Target, an archaeal homing endonuclease LAGLIDADG domain-containing protein: MSDKNHANSLLNQGYFLGDTSGKTKNLEEKSVFAICSKKIEFTVKFESNEKKKIYRKLKNKNKKFGYEEIMCLMHAVKIYYAINGLIDIAPGFSICCDGFNQRKLTRELQRLLGNKWDSKKFNFQSSLKEMFGKHNIADKLAYEVNKNGKKANLILKEKHFRRLNLF

Starting binder: DREFLKDLPKDVGDPVRGKKISEITPDEMKALIAAAMEAAKKSEKGREVKADVIQLLLNWFAYLLN

Predicted complex (target, then binder):
């Protein structure tokens, strides 16, 4: 396969898949979000100790939010940082909701992206398995980072939430 | 700070040429990624920006964010 076919496949197909490894709603467990096409990838790791610290700060700032709403916001921030470098070049994203309410997750991501939000670019799904198969490339990539020692592109920390003015 | 510009078309890399990677802001890096993709779309006239170059820029974007 020539490098031209490689680039053309990426440019022509265009779409990115997004999926998670690790339980996002469990503060005691790290989680990894992966966004990728066939040749371009970006992964975001969120360690348990940071999840707990950030949860407390978000809860204090949003006292009326329940656990689910805070975890949804934290998940949206992972997605935001995974796609932020890609948003101007990607034709679209198919993203697993990871057990979150699709409308709430979409709202949070829309707020984070601001004027870069384009509803035509996003397809949130409860599972990617039915459309893209059991072993989709994003699921595999997230697993490799979470369980098999592959290095994440970004390790999410308190400063990343501060940059978004979330506390 | 080494060689991340060598695979970019000159007109894509020129705005940041001479800067250390630590001097490039995340917004500038996003602009580079967008410009590199536009160059890739136009590359049928013999100038080519490969997916590997886009990935390299994303890796540096991650570095700036970390």
């Amino acid at each position: 396969m020539s490098d031209k076919n490689h680039a053309n496949s990426l440019l022509n197909q265009g779409y990115f898949l997004g999926d998670t490894s690790g339980k996002t709603k469990n503060l005691e467990e790290k989680s990894v979000f992966a966004i990728c096409s066939k040749k371009i990838e970006f992964t975001v790791k969120f360690e348990s100790n940071e999840k707990k610290k950030i949860y407390r700060k978000l809860k204090n700032k949003n006292k009326k939010f329940g656990y689910e709403e805070i975890m949804c916001l934290m998940h949206a921030v992972k997605i935001y940082y995974a796609i932020n470098g890609l948003i101007d070049i990607a034709p679209g994203f198919s993203i697993c909701c990871d057990g979150f309410n699709q409308r709430k997750l979409t709202r949070e991501l829309q707020r984070l992206l601001g004027n870069k939000w384009d509803s035509k670019k996003f397809n949130f799904q409860s599972s990617l398995k039915e459309m893209f198969g059991k072993h989709n490339i994003a699921d595999k990539l997230a697993y490799e980072v979470n369980k098999n020692g592959k290095k994440a592109n970004l390790i999410l920390k308190e400063k990343h939430f501060r940059r978004l003015n979330l506390f | 700070d080494r060689e991340f510009l060598k695979d970019l078309p000159k007109d894509v890399g020129d705005p940041v040429r001479g800067k250390k990677i630590s001097e490039i802001t995340p917004d500038e890096m996003k602009a580079l990624i967008a410009a590199a993709m536009e160059a890739a779309k136009k590359s049928e006239k013999g100038r080519e920006v490969k997916a590997d170059v886009i990935q390299l820029l994303l890796n540096w974007f991650a570095y700036l964010l970390n």

All structures and outcomes described here were computed, and none was confirmed by experiment.

## Round 1

L58Q+F61Y made the starting design a far poorer predicted binder, and both changes were discarded. In binder helix 4, L58 had packed against target F42, G85 and L86, and F61 against target N84 and G85. The variant could not be placed reliably, leaving its contacts unknown. A polar glutamine plausibly suited the hydrophobic patch badly, but the two changes were not separated.

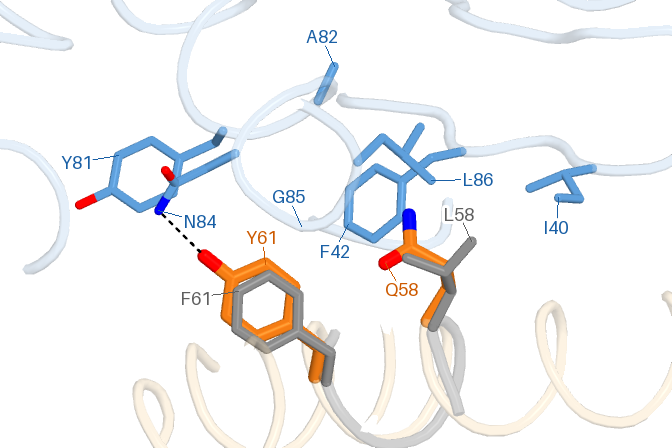
L58Q+F61Y, with old side chains in gray, new ones in orange, and target residues including F42, N84, G85 and L86 in blue. The close-ups each come from a single predicted structure, whose polar contacts are dashed; only those that persist from model to model count as bonds in the text.

## Round 2

With K50R+F61W, computed binding went down, so the parent sequence was retained. Binder position 50, in helix 4, made no consistent contact before or after. W61 kept target N84 and exchanged G85 for F42 and Y81. Elsewhere, binder L65 gained target R163, while binder I33 lost target I89. The larger ring may have shifted the binder, although its effect was not isolated.

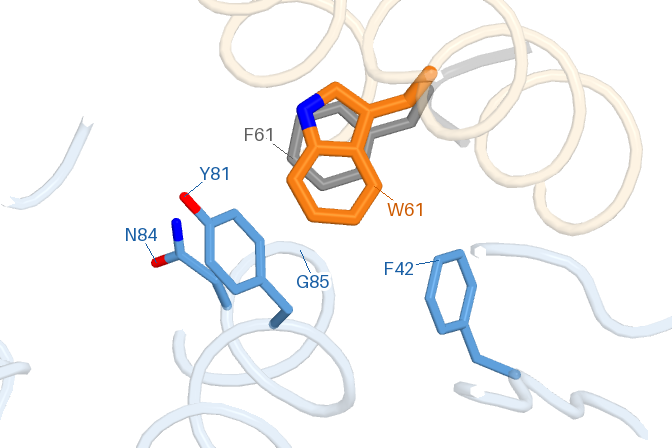
F61W beside target F42, Y81, N84 and G85.

## Round 3

K30Y, in binder helix 3, was predicted to destabilize the complex and was dropped. Tyrosine preserved the lysine's hydrogen bond and packing with target N84 and added G85. Binder A51 and L65 gained target I40 and L154, respectively, but binder I33 lost target I89 and binder F61 lost target N84 and G85. The new ring may have competed with F61 for the same loop.

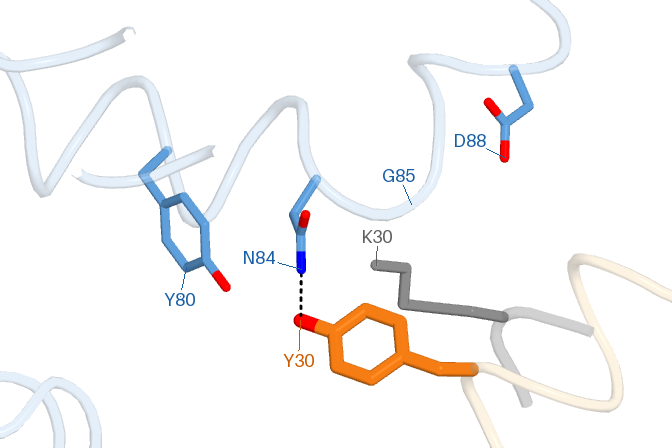
K30Y with target Y80, N84, G85 and D88.

## Round 4

M37R+L57F gave a better predicted binder, which became the parent sequence. In binder helix 3, M37 had rested against target I89, which R37 only grazed. In helix 4, L57 had lacked a stable contact, whereas F57 lay against target G85. Binder L65 gained target L154 and R163, while binder K30 and I33 lost target N84 and I89, respectively. Glycine leaves backbone exposed for a flat ring to cover, which suggested a contribution from F57, though this round could not apportion the gain.

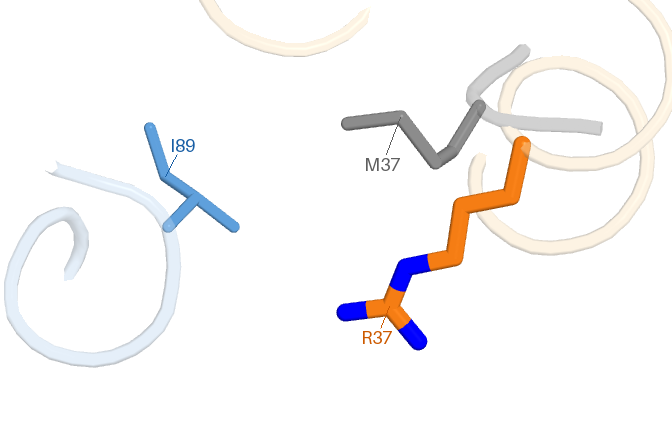
M37R near target I89, with the old binder superimposed on the new pose.

## Round 5

Computed binding went down with N59K, which was not kept. N59, in binder helix 4, had formed a hydrogen bond to target N153, and lysine found no lasting partner. The short amide probably matched this loop better than a long, charged side chain did.

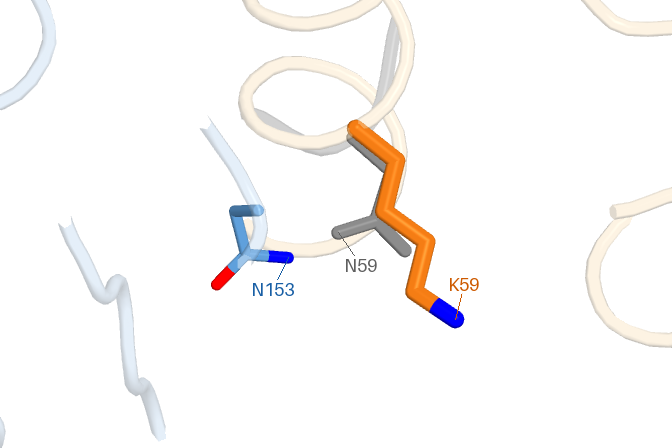
N59K next to target N153.

## Round 6

A51F+A62G left computed binding essentially unchanged, and the parent sequence stood. In binder helix 4, F51 touched target I40 as well as the alanine's partner, K39, and binder E48 gained a salt bridge to that lysine. G62 only brushed target F42 and N153, against which the methyl group of A62 had packed. A gain and a loss may have cancelled.

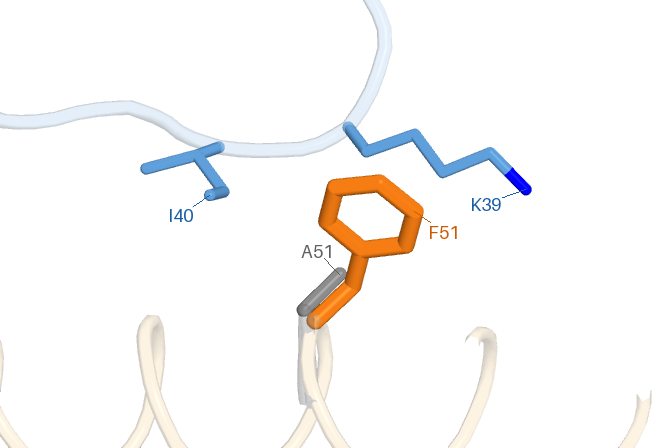
A51F with target K39 and I40.

## Round 7

F61K was predicted to stabilize the complex and was carried forward. By this stage, binder F61 made only marginal contact with target N84. K61 packed against target F42 and formed hydrogen bonds to the backbone of Y81, A82 and N84. Binder K50 also gained packing and a backbone hydrogen bond at target I89, and binder R37 settled against the same residue. Binder L58 lost target G85, and binder N59 lost its bond to target N153.

The target passes from helix into loop around N84, and carbonyl oxygens exposed at a helix end are natural partners for a lysine ammonium group. That pairing may have helped, as may the removal of a poorly seated ring.

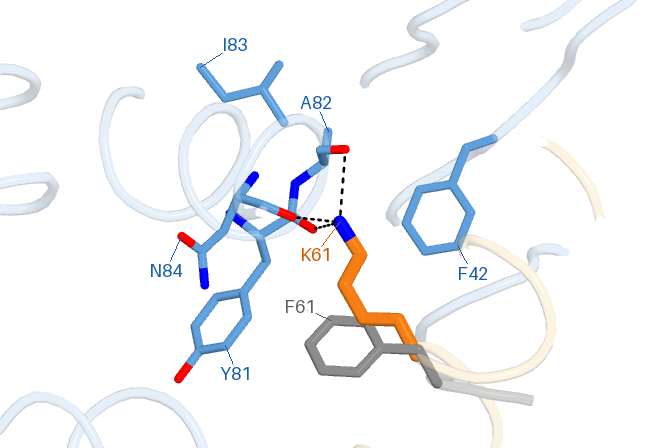
F61K among target F42, Y81, A82, I83 and N84.

## Round 8

D52Q made no appreciable difference to computed binding and was not adopted. Neither side chain at this binder helix 4 position engaged the target consistently, so its charge appeared unimportant.

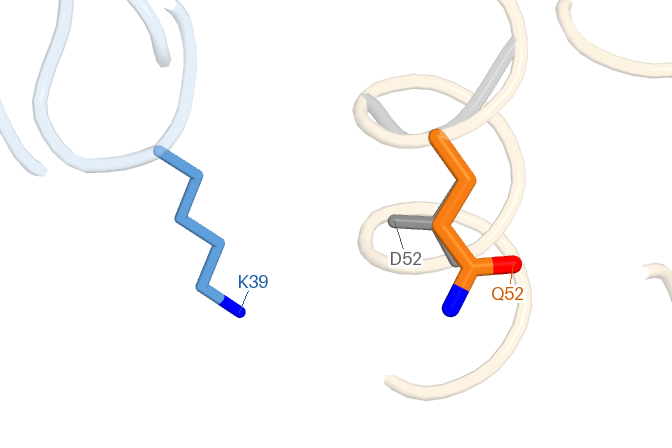
D52Q shown with target K39.

## Round 9

The R47K+K50L variant was about as good a predicted binder as the parent sequence, which was retained. Binder position 47, in helix 4, had no regular partner in either form. L50 gave up the lysine's contacts with target I89, while binder R37 traded its packing there for a hydrogen bond to the backbone of target D88. That bond may have compensated, or the lost contacts may have been worth little.

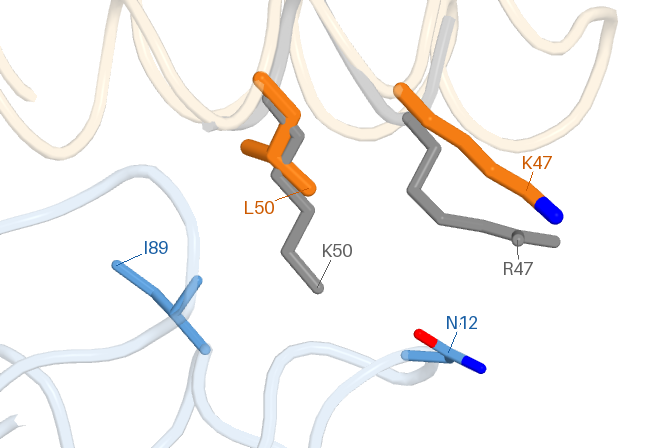
R47K+K50L with target N12 and I89.

## Round 10

Computed binding held about level with A39L+K61Q, and neither change was kept. Binder position 39, in helix 3, stayed out of regular contact. Q61 merely skimmed target G85, losing the lysine's packing and hydrogen bonds. Binder R37 and K50 released target I89, while binder N59 recovered its bond to target N153. This tolerance suggested that the gain in round 7 owed something to replacing the ring with a flexible, polar side chain, although the paired change left that uncertain.

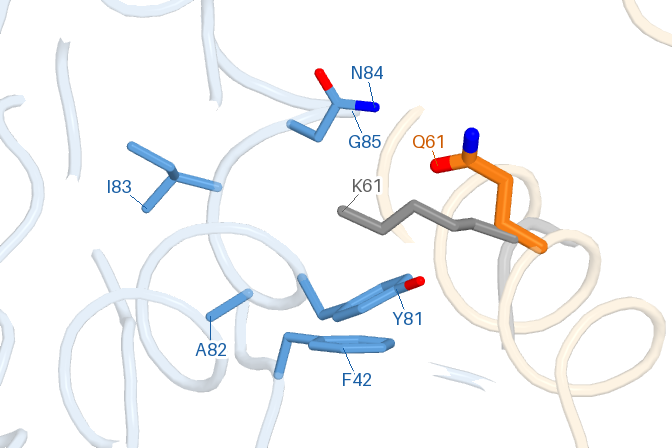
K61Q beside target F42 and the stretch from Y81 to G85.

## Round 11

R47A was predicted neither to stabilize nor to destabilize the complex, and was set aside. Neither binder residue held a persistent target contact, consistent with a permissive position. Binder K50 stopped packing against target I89 at no evident cost.

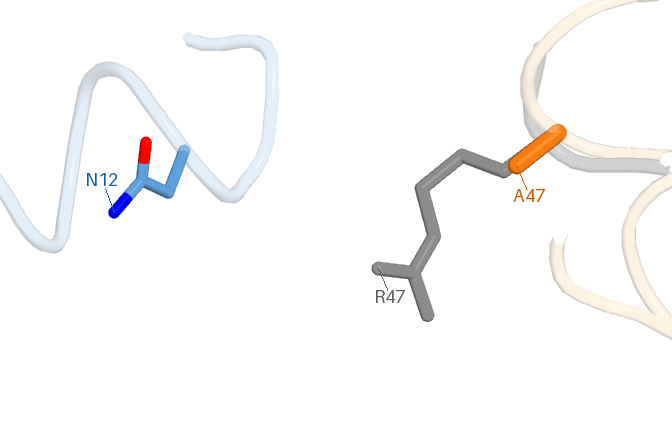
R47A shown with target N12.

## Round 12

F57T produced a poorer predicted binder, so F57 stayed. The ring had covered target G85 and L86, whereas threonine maintained no contact. Binder L58 regained target G85, but binder R37 and K50 lost target I89. This single change supported a role for a large side chain at position 57, probably in reaching the loop and steadying neighboring contacts.

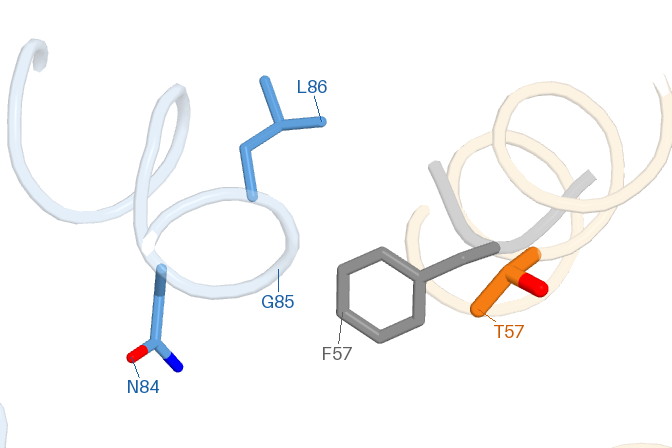
F57T near target N84, G85 and L86.

## Round 13

With G13A, computed binding went up, and the change entered the parent sequence. Position 13, in binder helix 2, had no stable target contact before or after, so the contacts did not explain the gain. Alanine favors helices more than glycine does and may have steadied the binder's fold.

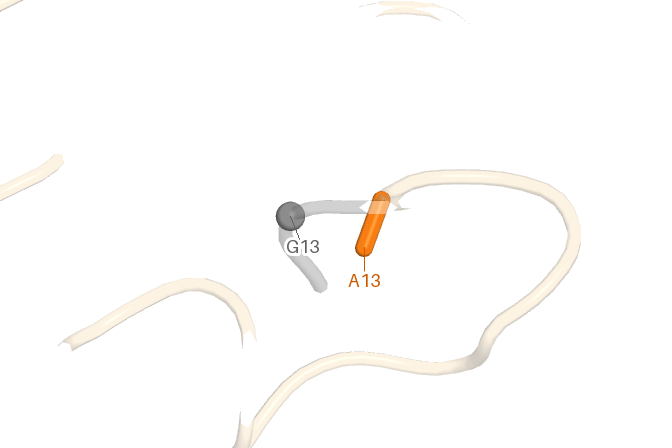
G13A, with no target residue near enough to be drawn.

## Round 14

D1S was neutral for computed binding and was not carried forward. The residue sat in the binder's N-terminal loop, where neither aspartate nor serine made lasting contact with the target.

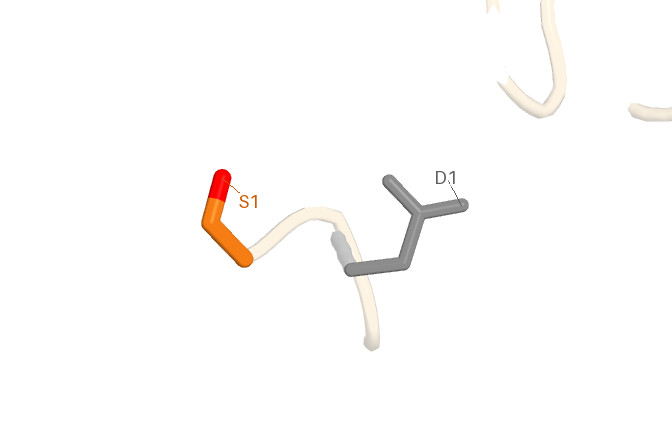
D1S, with no target residue close enough to appear.

## Round 15

L65I was predicted to destabilize the complex substantially and was rejected. At the end of binder helix 4, L65 had nestled among target Y81, L154, H160 and R163, with its backbone hydrogen-bonded to H160. I65 kept that bond and added one to target R163, but packed only against Y81 and L154. Isoleucine branches closer to the backbone and probably filled the site less well, a loss the extra bond apparently could not offset.

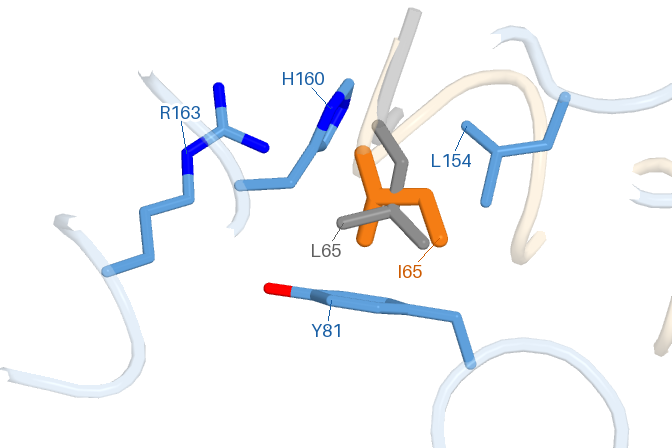
L65I among target Y81, L154, H160 and R163.

## Round 16

After E48V, computed binding was much the same, and the parent sequence was kept. E48, in binder helix 4, had made only glancing contact with target K39, and valine had no regular partner, so there was probably little to lose.

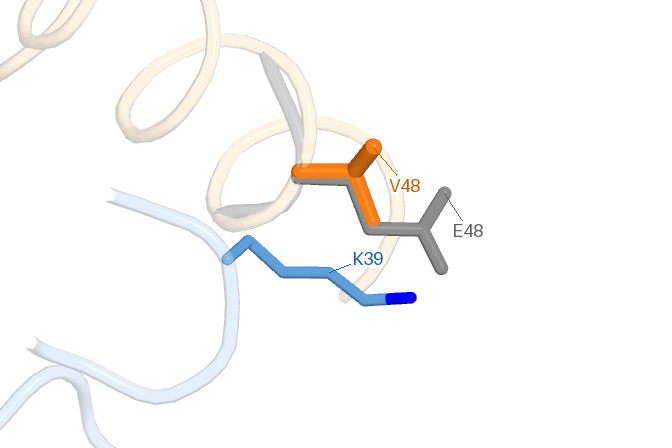
E48V shown with target K39.

## Final design

The best design carried G13A+M37R+L57F+F61K. It was a far better predicted binder than the starting design, and its interface was modelled with confidence.

Final binder: DREFLKDLPKDVADPVRGKKISEITPDEMKALIAAAREAAKKSEKGREVKADVIQLFLNWKAYLLN

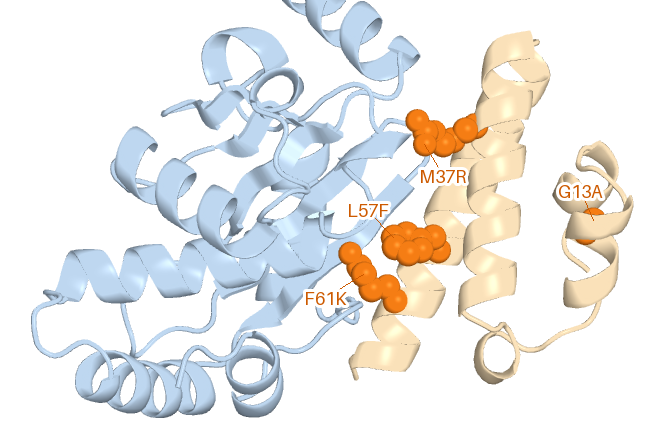
The final complex, with the target in pale blue, the binder in pale orange, and side chains that differ from the start as orange spheres.

## What the predictions favored

The predictions favored an interface carried by binder helix 4. The clearest preferences were for phenylalanine at 57, over target G85 and L86, and leucine at 65, among target Y81, L154, H160 and R163. Position 61 suited a flexible, polar residue: lysine bonded to the target backbone at Y81, A82 and N84, and glutamine did about as well in a paired change. Away from the interface, alanine was preferred to glycine at 13.

Other contacts were modelled but not tested singly. Binder A51, I54, L58 and A62 formed a nonpolar face against target K39, I40, F42 and L86, and binder I33, R37 and K50 gathered around target I89. The amides of binder Q55 and N66 bonded to the target backbone, the former at E41 and the latter at N153 and I155.

The predictions argued against isoleucine at binder position 65, threonine at 57, lysine at 59 and tyrosine at 30. With less certainty, because the evidence came partly or wholly from paired changes, they also disfavored aromatic rings at 61 and a polar residue at 58.